Reading mutations at the interface of an antibody and a TfoX domain

A loop methionine stands out in this site on a TfoX N-terminal domain-containing protein from Pseudomonadota, offering an antibody Fv both a nonpolar side chain and a backbone hydrogen bond. Every structure here is computed, and every effect comes from comparing predicted interfaces rather than from measurement.

Target: MAYDEELSDRLQVELEGIMGISEKRMMGGLCFFLDGNMLAGAHRIKSEEPRFMFRVGKDNEAEALGREGAEIVELGGRRMGGLVFVAAEVCDQVALREWISLSMSFVAGLPAKELKG

Starting antibody: VH: EVQLVQSGAEVKKPGSSVKVSCKASGGIFNRFEISWVRQAPGQGLEWMGGIFVFNGLTNYAQKFQGRVTITADESTSTAYMELSSLRSEDTAVYYCARRPYGSGSKTVSWGQGTLVTVSS VL: NFMLTQPHSVSESPGKTVTISCTRSSGSLGSEQVYWYQQRPGSAPTTVIYRGDQRPSGVPDRFSGSIDSSSNSASLTISGLKTEDEADYYCQSRDVSTLGYVFGGGTKLTVL

Structure prediction before any mutation:
């Protein structure tokens, strides 16, 4: 199976038991949402380099990009502010828990996105 | 809104340990980031450490590393801070605080404080 | 890690305006990470500004917050000072590298 499935399983384990988590295929991978706000994702891009994606917020982006393996997110040639890719090869379980916690600290403060017609 | 209620004041001897509780009501506890902050008499606020409830990840200020243990119990919606090897300098008011989570939550919620007195 | 530096004390007359600074020693100070707390004697702190410049419900609009990226600092401004504003004021920011928090040293505001 592709690297994307392995990375998404790792995210699933870390997010197990959190109320309000949902998932959706998008952005070339599997993304996890907290109350309708994107939190994290497991991606396989054109180069087949597997990556995590984390929503850290624009104010946290510069410091987050200073961490090992973090890169800007450009999708379809467009810079996606407040998001970072993290190379799977340097993101062990300790690093993954720390990245998810940073994302959670930002995303959990956002207003929930409700279903509307 | 989220309310945090802490355990009562304690008097401790040097060398002992204290464990302060912080019971949350309102909100979704496993989304909370709980910090512990102390304030010695006449002094400022000092961050001791914190916990992300959902995954148990703890962070401690370097000054307290090795002496402080922060835990959370989801079944009772209660966070704990245990400080060991107490000295007179540890006399302070200890606060728990919760960072804003989710829709409608805009401010840090603070517990009422727990006075811990360490005297010989 | 970094430090947040506040003046030890400030004073001003009723009806005037005071500004309390909070300067970060290294790394950029992000607005969404900055909180301001008021603490009166014998009481727990209460939030007067969240996310750099936002006011909780019930906080008078004479309290305002701002971020100045060029000086890497946050400011709490209190206009129309009242004697009830006499308190200690603390800034706080997240240390993104460690997921910890840093408090400023606190500022005692005296209204004379």
């Amino acid at each position: 199976m592709a690297y994307d499935e392995e990375l998404s399983d790792r995210l699933q384990v870390e997010l197990e038991g959190i109320m309000g988590i949902s998932e959706k295929r998008m952005m070339g991978g599997l993304c996890f949402f907290l109350d309708g706000n994107m939190l994290a994702g497991a991606h396989r891009i054109k180069s087949e380099e597997p990556r995590f994606m984390f929503r850290v917020g624009k104010d946290n982006e510069a410091e987050a990009l200073g961490r090992e393996g973090a890169e800007i997110v450009e999708l379809g040639g467009r810079r996606m502010g407040g998001l970072v890719f993290v190379a799977a090869e340097v993101c062990d379980q300790v690093a993954l828990r720390e990245w998810i916690s940073l994302s959670m600290s930002f995303v959990a403060g956002l207003p929930a996105k409700e279903l509307k017609g | 809104e989220v309310q945090l209620v802490q355990s009562g004041a304690e008097v401790k001897k040097p060398g002992s340990s204290v464990k302060v509780s912080c019971k949350a009501s309102g909100g979704i506890f496993n989304r909370f980031e709980i910090s512990w902050v102390r304030q010695a008499p006449g002094q400022g606020l000092e961050w001791m450490g914190g916990i992300f409830v959902f995954n148990g990840l703890t962070n401690y200020a370097q000054k307290f590393q090795g002496r402080v243990t922060i835990t959370a119990d989801e079944s009772t919606s209660t966070a704990y801070m245990e400080l060991s090897s107490l000295r007179s300098e540890d006399t302070a008011v200890y606060y728990c605080a919760r960072r804003p989570y989710g829709s409608g939550s805009k401010t840090v919620s603070w517990g009422q404080g727990t006075l811990v007195t360490v005297s010989s | 890690n970094f430090m947040l530096t506040q003046p030890h004390s400030v004073s001003e007359s009723p009806g005037k305006t005071v500004t309390i600074s909070c300067t970060r020693s290294s790394g950029s100070l992000g607005s969404e990470q900055v909180y301001w707390y008021q603490q009166r004697p014998g009481s727990a702190p209460t939030t007067v500004i969240y996310r750099g410049d936002q006011r909780p419900s019930g906080v008078p609009d004479r309290f305002s917050g701002s971020i100045d990226s060029s000086s890497n600092s946050a400011s709490l401004t209190i206009s129309g000072l009242k004697t009830e504003d006499e308190a200690d004021y603390y800034c706080q920011s997240r240390d993104v590298s460690t997921l910890g928090y840093v408090f400023g040293g606190g500022t005692k505001l005296t209204v004379l």

Numbering is sequential along each chain, and antibody residues are marked heavy or light. At the start, heavy I28 and R31 meet that methionine, target M19, while heavy F52 and F54 rest against the helix bearing target S101 and M104. The light chain gathers around target D59, N60 and E63. Each variant is made from, and compared with, the best design so far, called the parent.

Heavy N30L/F52A/N55D is strongly disfavored by the calculation. In the parent, heavy N30 hydrogen-bonds to the backbone of target G17, heavy F52 covers target S101 and S105, and heavy N55 bonds to target R97 and S101. The variant cannot be placed reliably, so the loss of these contacts is only a plausible explanation.

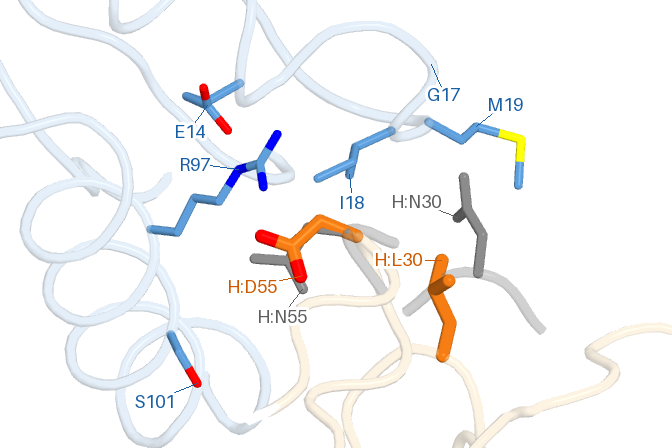
Heavy N55D and N30L are shown near target G17, R97 and S101, with old side chains gray, new ones orange and target residues blue. Dashes in these pictures mark polar contacts in a single prediction; the text goes by what most predictions agree on, which may be fewer bonds.

Heavy S103P with light R51Y is expected to be a much stronger binder and becomes the parent. The serine lay against target A112, whereas the proline grazes target D35, A108, L110 and A112. Light Y51 gives up the arginine's hydrogen bond to the backbone of target G109. Proline may stiffen heavy CDR3 in a useful shape, but the contacts alone do not explain the gain.

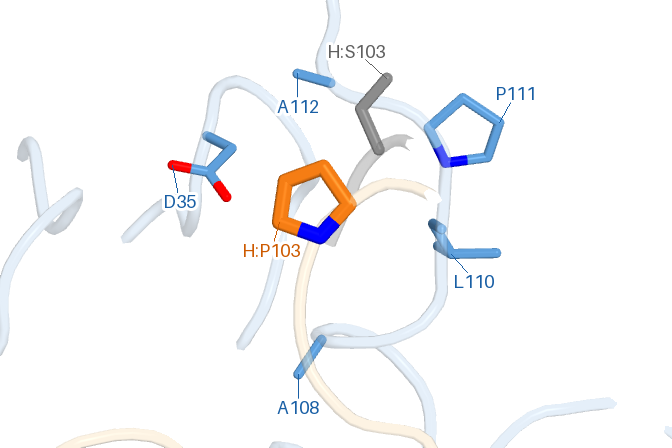
Heavy S103P is shown with target D35, A108, L110 and A112.

Heavy G102L with light L99Y is predicted to destabilize the complex greatly. Heavy G102 makes a backbone-to-backbone hydrogen bond with target A108, and light L99 leans on target E98 and L102. Larger side chains may crowd these close approaches, though no dependable structure of the variant emerges.

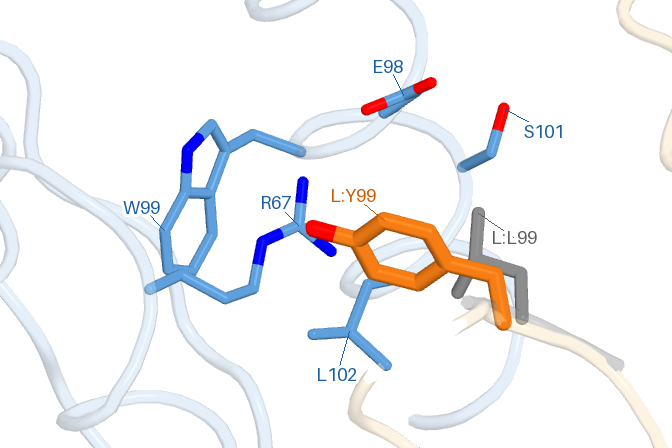
Light L99Y is laid onto the parent's pose beside target E98, S101 and L102.

For heavy G56A with light R94Y, the prediction is a much weaker binder. Heavy G56 only brushes target R97, as light R94 does target S105, and the variant's placement is uncertain. Such faint contacts explain little; either residue might instead support the shape of its own loop.

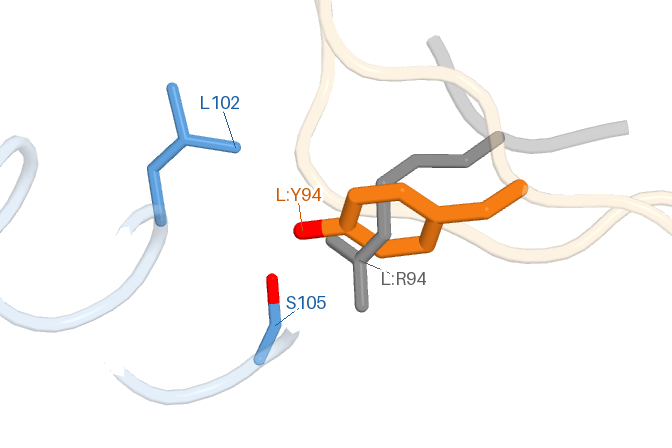
Light R94Y appears with target L102 and S105.

The calculation heavily disfavors heavy F52L/P103N. The mutations remove the aromatic ring lying on target S101 and the proline near target A112, and the new contacts cannot be assigned. A flat packing surface, a constrained backbone or both may be missed.

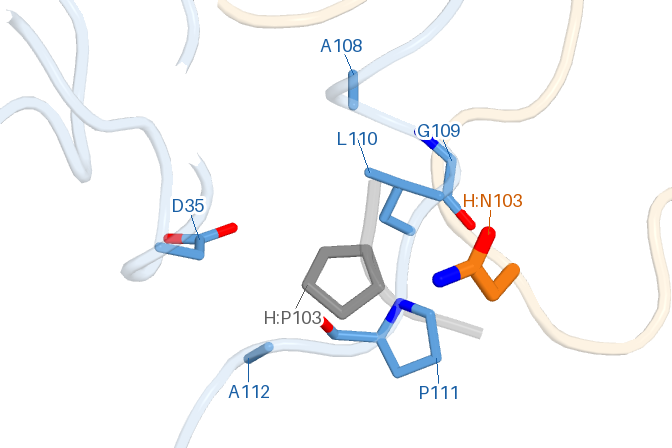
Heavy P103N is overlaid on the parent's pose near target D35, A108 and A112.

Light S97A/G100A is expected to be a far weaker binder. Light S97's backbone hydrogen bond to target E63 gives way to glancing contact with target E63 and R67. Light position 100 has no lasting target contact as either residue, so any cost there is probably indirect, perhaps because alanine restricts the turn of light CDR3.

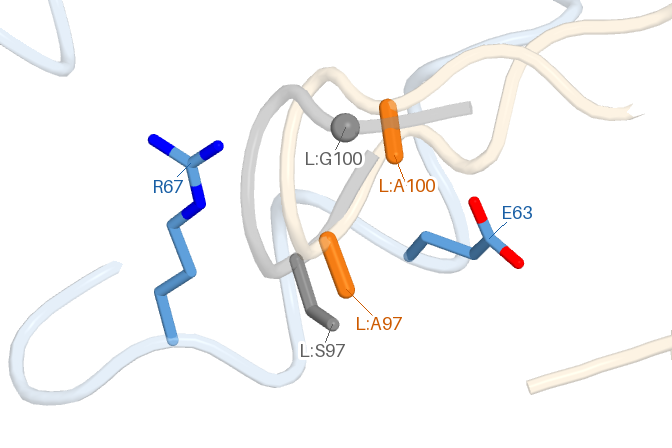
Light S97A and G100A are drawn with target E63 and R67.

Heavy I28T/K106F with light Y51R is predicted to stabilize the complex, and all three mutations are carried forward. The restored light R51 again hydrogen-bonds to the backbone of target G109, and heavy F106 settles against that glycine, which the lysine hardly reached. Heavy T28, like the isoleucine, only skims target M19. A better hold around target G109 is a reasonable inference, although no mutation is isolated.

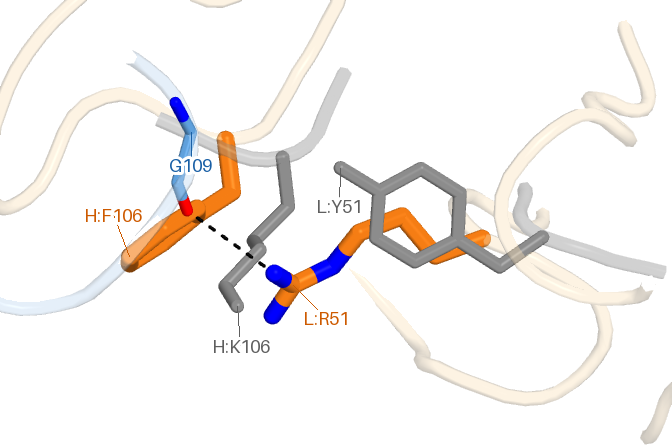
Heavy K106F and light Y51R are shown around target G109.

Heavy G102S with light D95T/L99I is sharply disfavored by the calculation. Removing light D95 should ease repulsion from target E63, but the variant also alters the glycine bonded to target A108 and the leucine against target E98 and L102. It yields no trustworthy arrangement, echoing the earlier variant at heavy G102 and light L99.

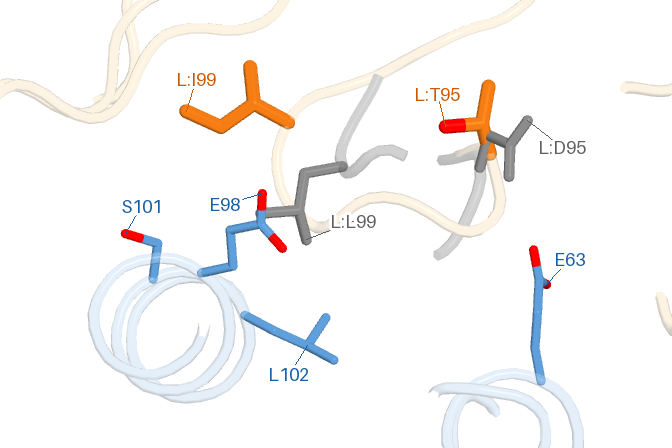
Light L99I and D95T are laid onto the parent's pose near target E63, E98 and L102.

Heavy F106N with light S97A is favored by the calculation and becomes the parent. Heavy N106 keeps only a faint touch on target G109, and light A97 trades a backbone hydrogen bond to target R67 for slight contact with target E63. These thinner contacts do not account for the gain. Since light S97A is acceptable here, light G100A becomes the likelier culprit in their earlier pairing.

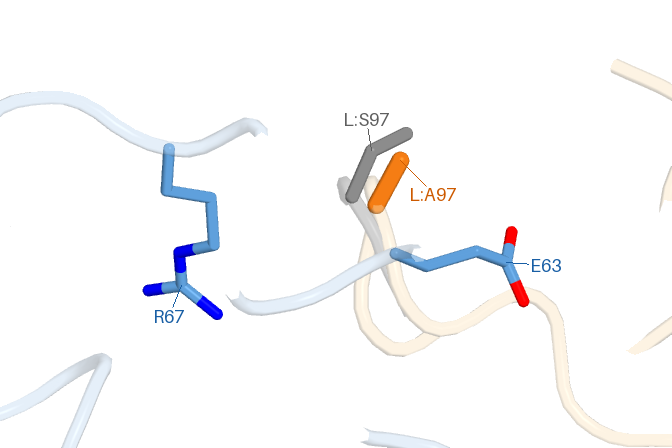
Light S97A appears beside target E63 and R67.

Light G30Y/E32A/Q33W is predicted to destabilize the complex severely. Light Y30 adds packing against target D59 and E63, and light W33 retains a hydrogen bond to target N60. However, the hydrogen bonds from light positions 32 and 33 to target D59 vanish, as does light E32's contact with target F106. Added bulk and the removal of a like charge apparently cannot replace that fit.

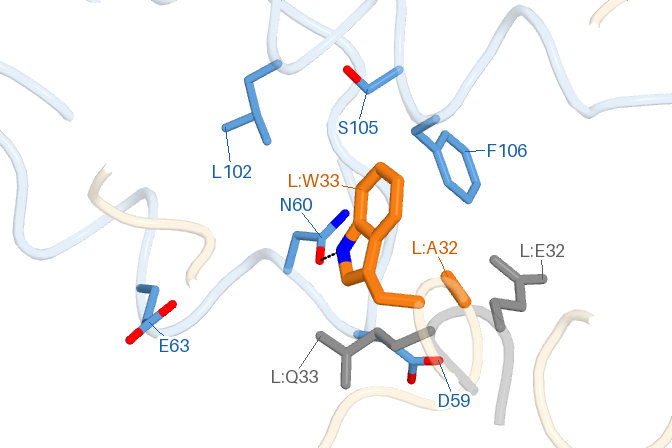
Light Q33W and E32A are drawn with target D59, N60, S105 and F106.

With light L29I/Q33F, a much weaker binder is expected. Light L29 has no persistent target contact, but light Q33 hydrogen-bonds to both target N60 and the backbone of target D59. A phenylalanine side chain cannot make such bonds, which may matter, though the variant's position on the target is unresolved.

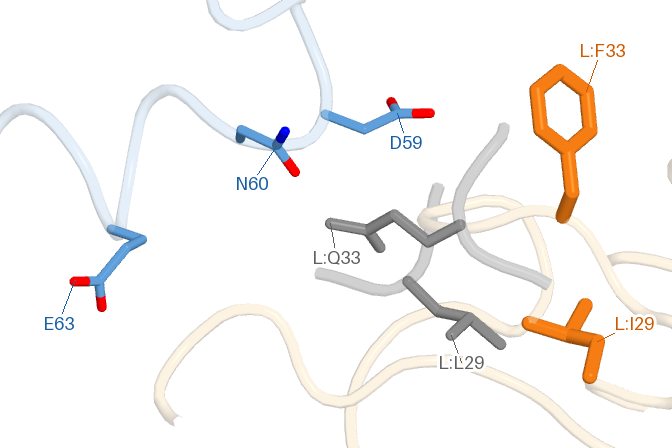
Light Q33F and L29I are shown near target D59, N60 and E63.

Heavy R31G/P100W is strongly disfavored by the calculation. Glycine surrenders everything heavy R31 provides: a salt bridge to target D35, a hydrogen bond to the backbone of target M19, and packing against target I18 and L34. Heavy W100 finds no stable partner, and heavy G102 loses its bond to target A108. Both mutations could contribute.

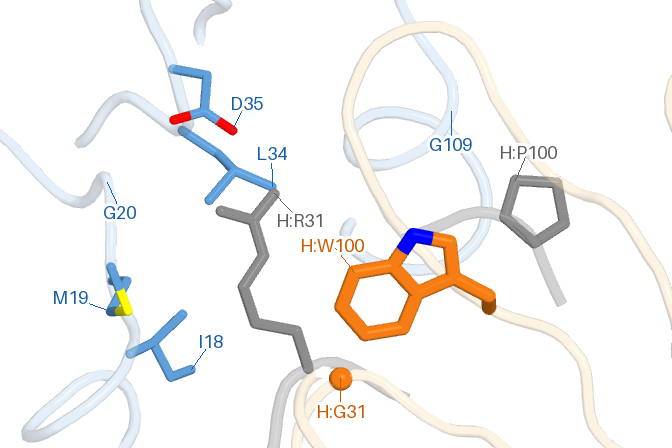
Heavy R31G and P100W appear with target I18, M19, L34, D35 and G109.

Heavy P100S/T107I is expected to be a weaker binder. Heavy P100 just reaches target A108 and G109, while serine makes no consistent contact, and neither residue at heavy 107 engages the target. Light Q33 also stops packing against target D59. The direct changes are small, suggesting an effect through loop shape.

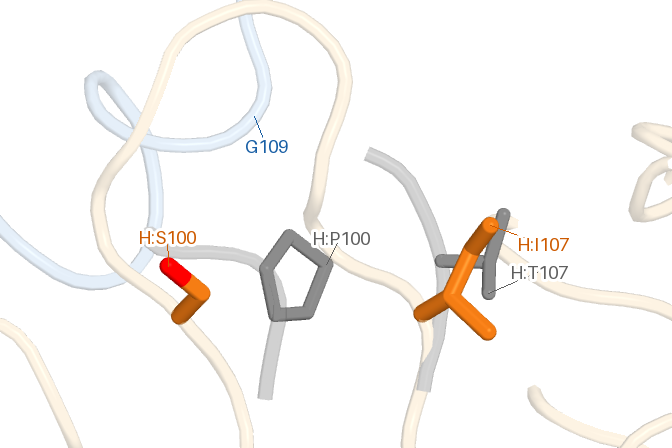
Heavy P100S and T107I are drawn with target G109.

For heavy F54T with light G30H, the calculation predicts a greatly destabilized complex. Heavy F54 occupies a hydrophobic patch formed by target I18, I100 and M104, whereas light G30 merely grazes target D59. Threonine is probably too small and polar for that patch, but without a reliable structure the histidine cannot be cleared either.

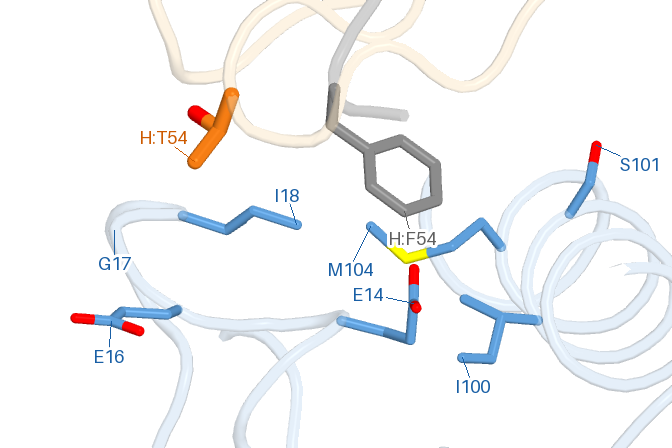
Heavy F54T is shown among target I18, I100, S101 and M104.

Heavy P100S with light Q33L is expected to be a far weaker binder. Leucine is close to glutamine in size but lacks its amide, and the hydrogen bonds to target D59 and N60 fade to marginal contact. Heavy S100 again stays off the target, and light R51 loses its bond to target G109.

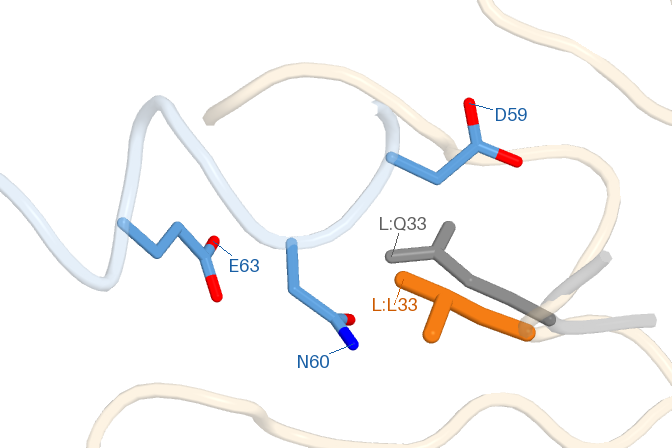
Light Q33L appears with target D59, N60 and E63.

The calculation strongly disfavors light Q33N/V96S. The shorter light N33 scarcely reaches target D59 and N60. Light V96 fits against target N60, E63 and L102, of which serine keeps only the first. The salt bridge from light R24 to target E63 and the bond from light R51 to target G109 also disappear, suggesting a wider loosening of the light chain.

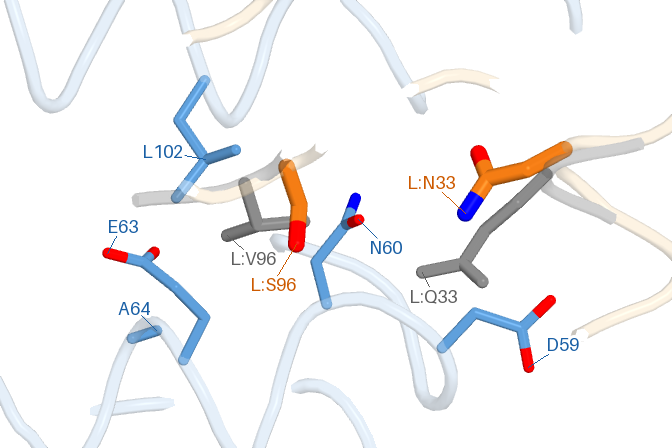
Light V96S and Q33N are drawn with target D59, N60, E63 and L102.

Heavy P100S with light Q33N is predicted to destabilize the complex. Light N33 keeps a hydrogen bond to target N60 but loses target D59, and heavy S100 lacks the proline's faint contacts. The setback is smaller than with light Q33L on the same heavy P100S background, which suggests that an amide is useful here even when shortened.

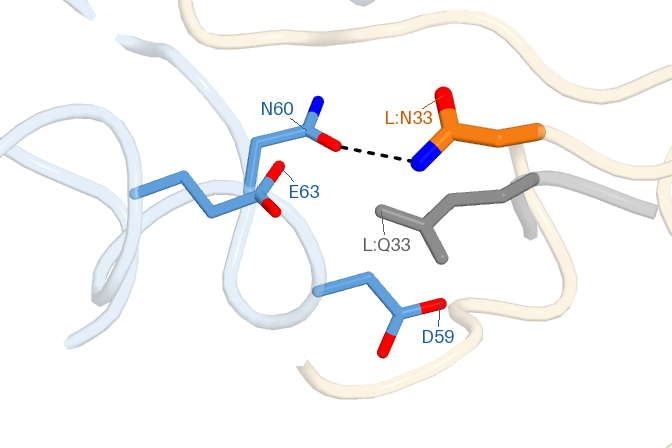
Light Q33N is shown beside target D59, N60 and E63.

The best design overall is the parent carrying heavy I28T/S103P/K106N and light S97A, with light R51 as it was at the start. It is expected to be a much stronger binder than the starting antibody.

Best design: VH: EVQLVQSGAEVKKPGSSVKVSCKASGGTFNRFEISWVRQAPGQGLEWMGGIFVFNGLTNYAQKFQGRVTITADESTSTAYMELSSLRSEDTAVYYCARRPYGPGSNTVSWGQGTLVTVSS VL: NFMLTQPHSVSESPGKTVTISCTRSSGSLGSEQVYWYQQRPGSAPTTVIYRGDQRPSGVPDRFSGSIDSSSNSASLTISGLKTEDEADYYCQSRDVATLGYVFGGGTKLTVL

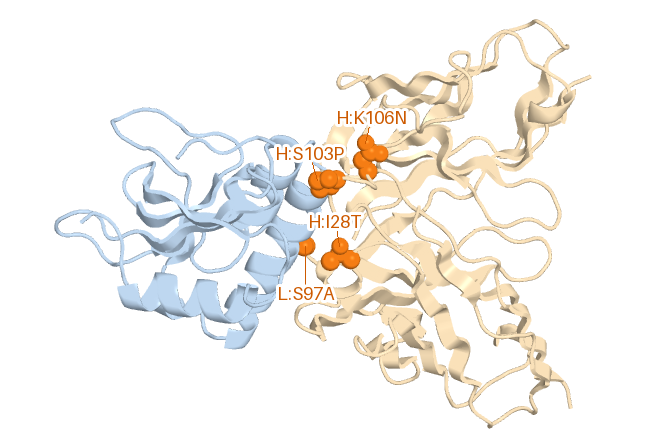
The whole complex is shown with the target pale blue, the antibody pale orange and the side chains that differ from the start as orange spheres.

For this target, the predictions favor a heavy chain with arginine at 31 to join target M19 and D35, aromatic rings at 52 and 54 to cover the helix around target S101 and the neighboring hydrophobic patch, and a neutral amide at 55 for target S101. In heavy CDR3 they favor prolines at 100 and 103 and glycine at 102, whose backbone meets target A108. On the light chain they favor glutamine at 33 to span target D59 and N60, valine at 96 and leucine at 99 against target L102, and probably arginine at 51 for the backbone of target G109, though tyrosine also appears there in a favored variant.

The predictions disfavor variants that shrink these anchors, put nonpolar or aromatic groups at light 33, or replace the loop glycines at heavy 56 and 102 or light 30 and 100. Heavy 28, heavy 106 and light 97 look more permissive. Because the mutations come in groups, each of these preferences remains an inference from the series as a whole.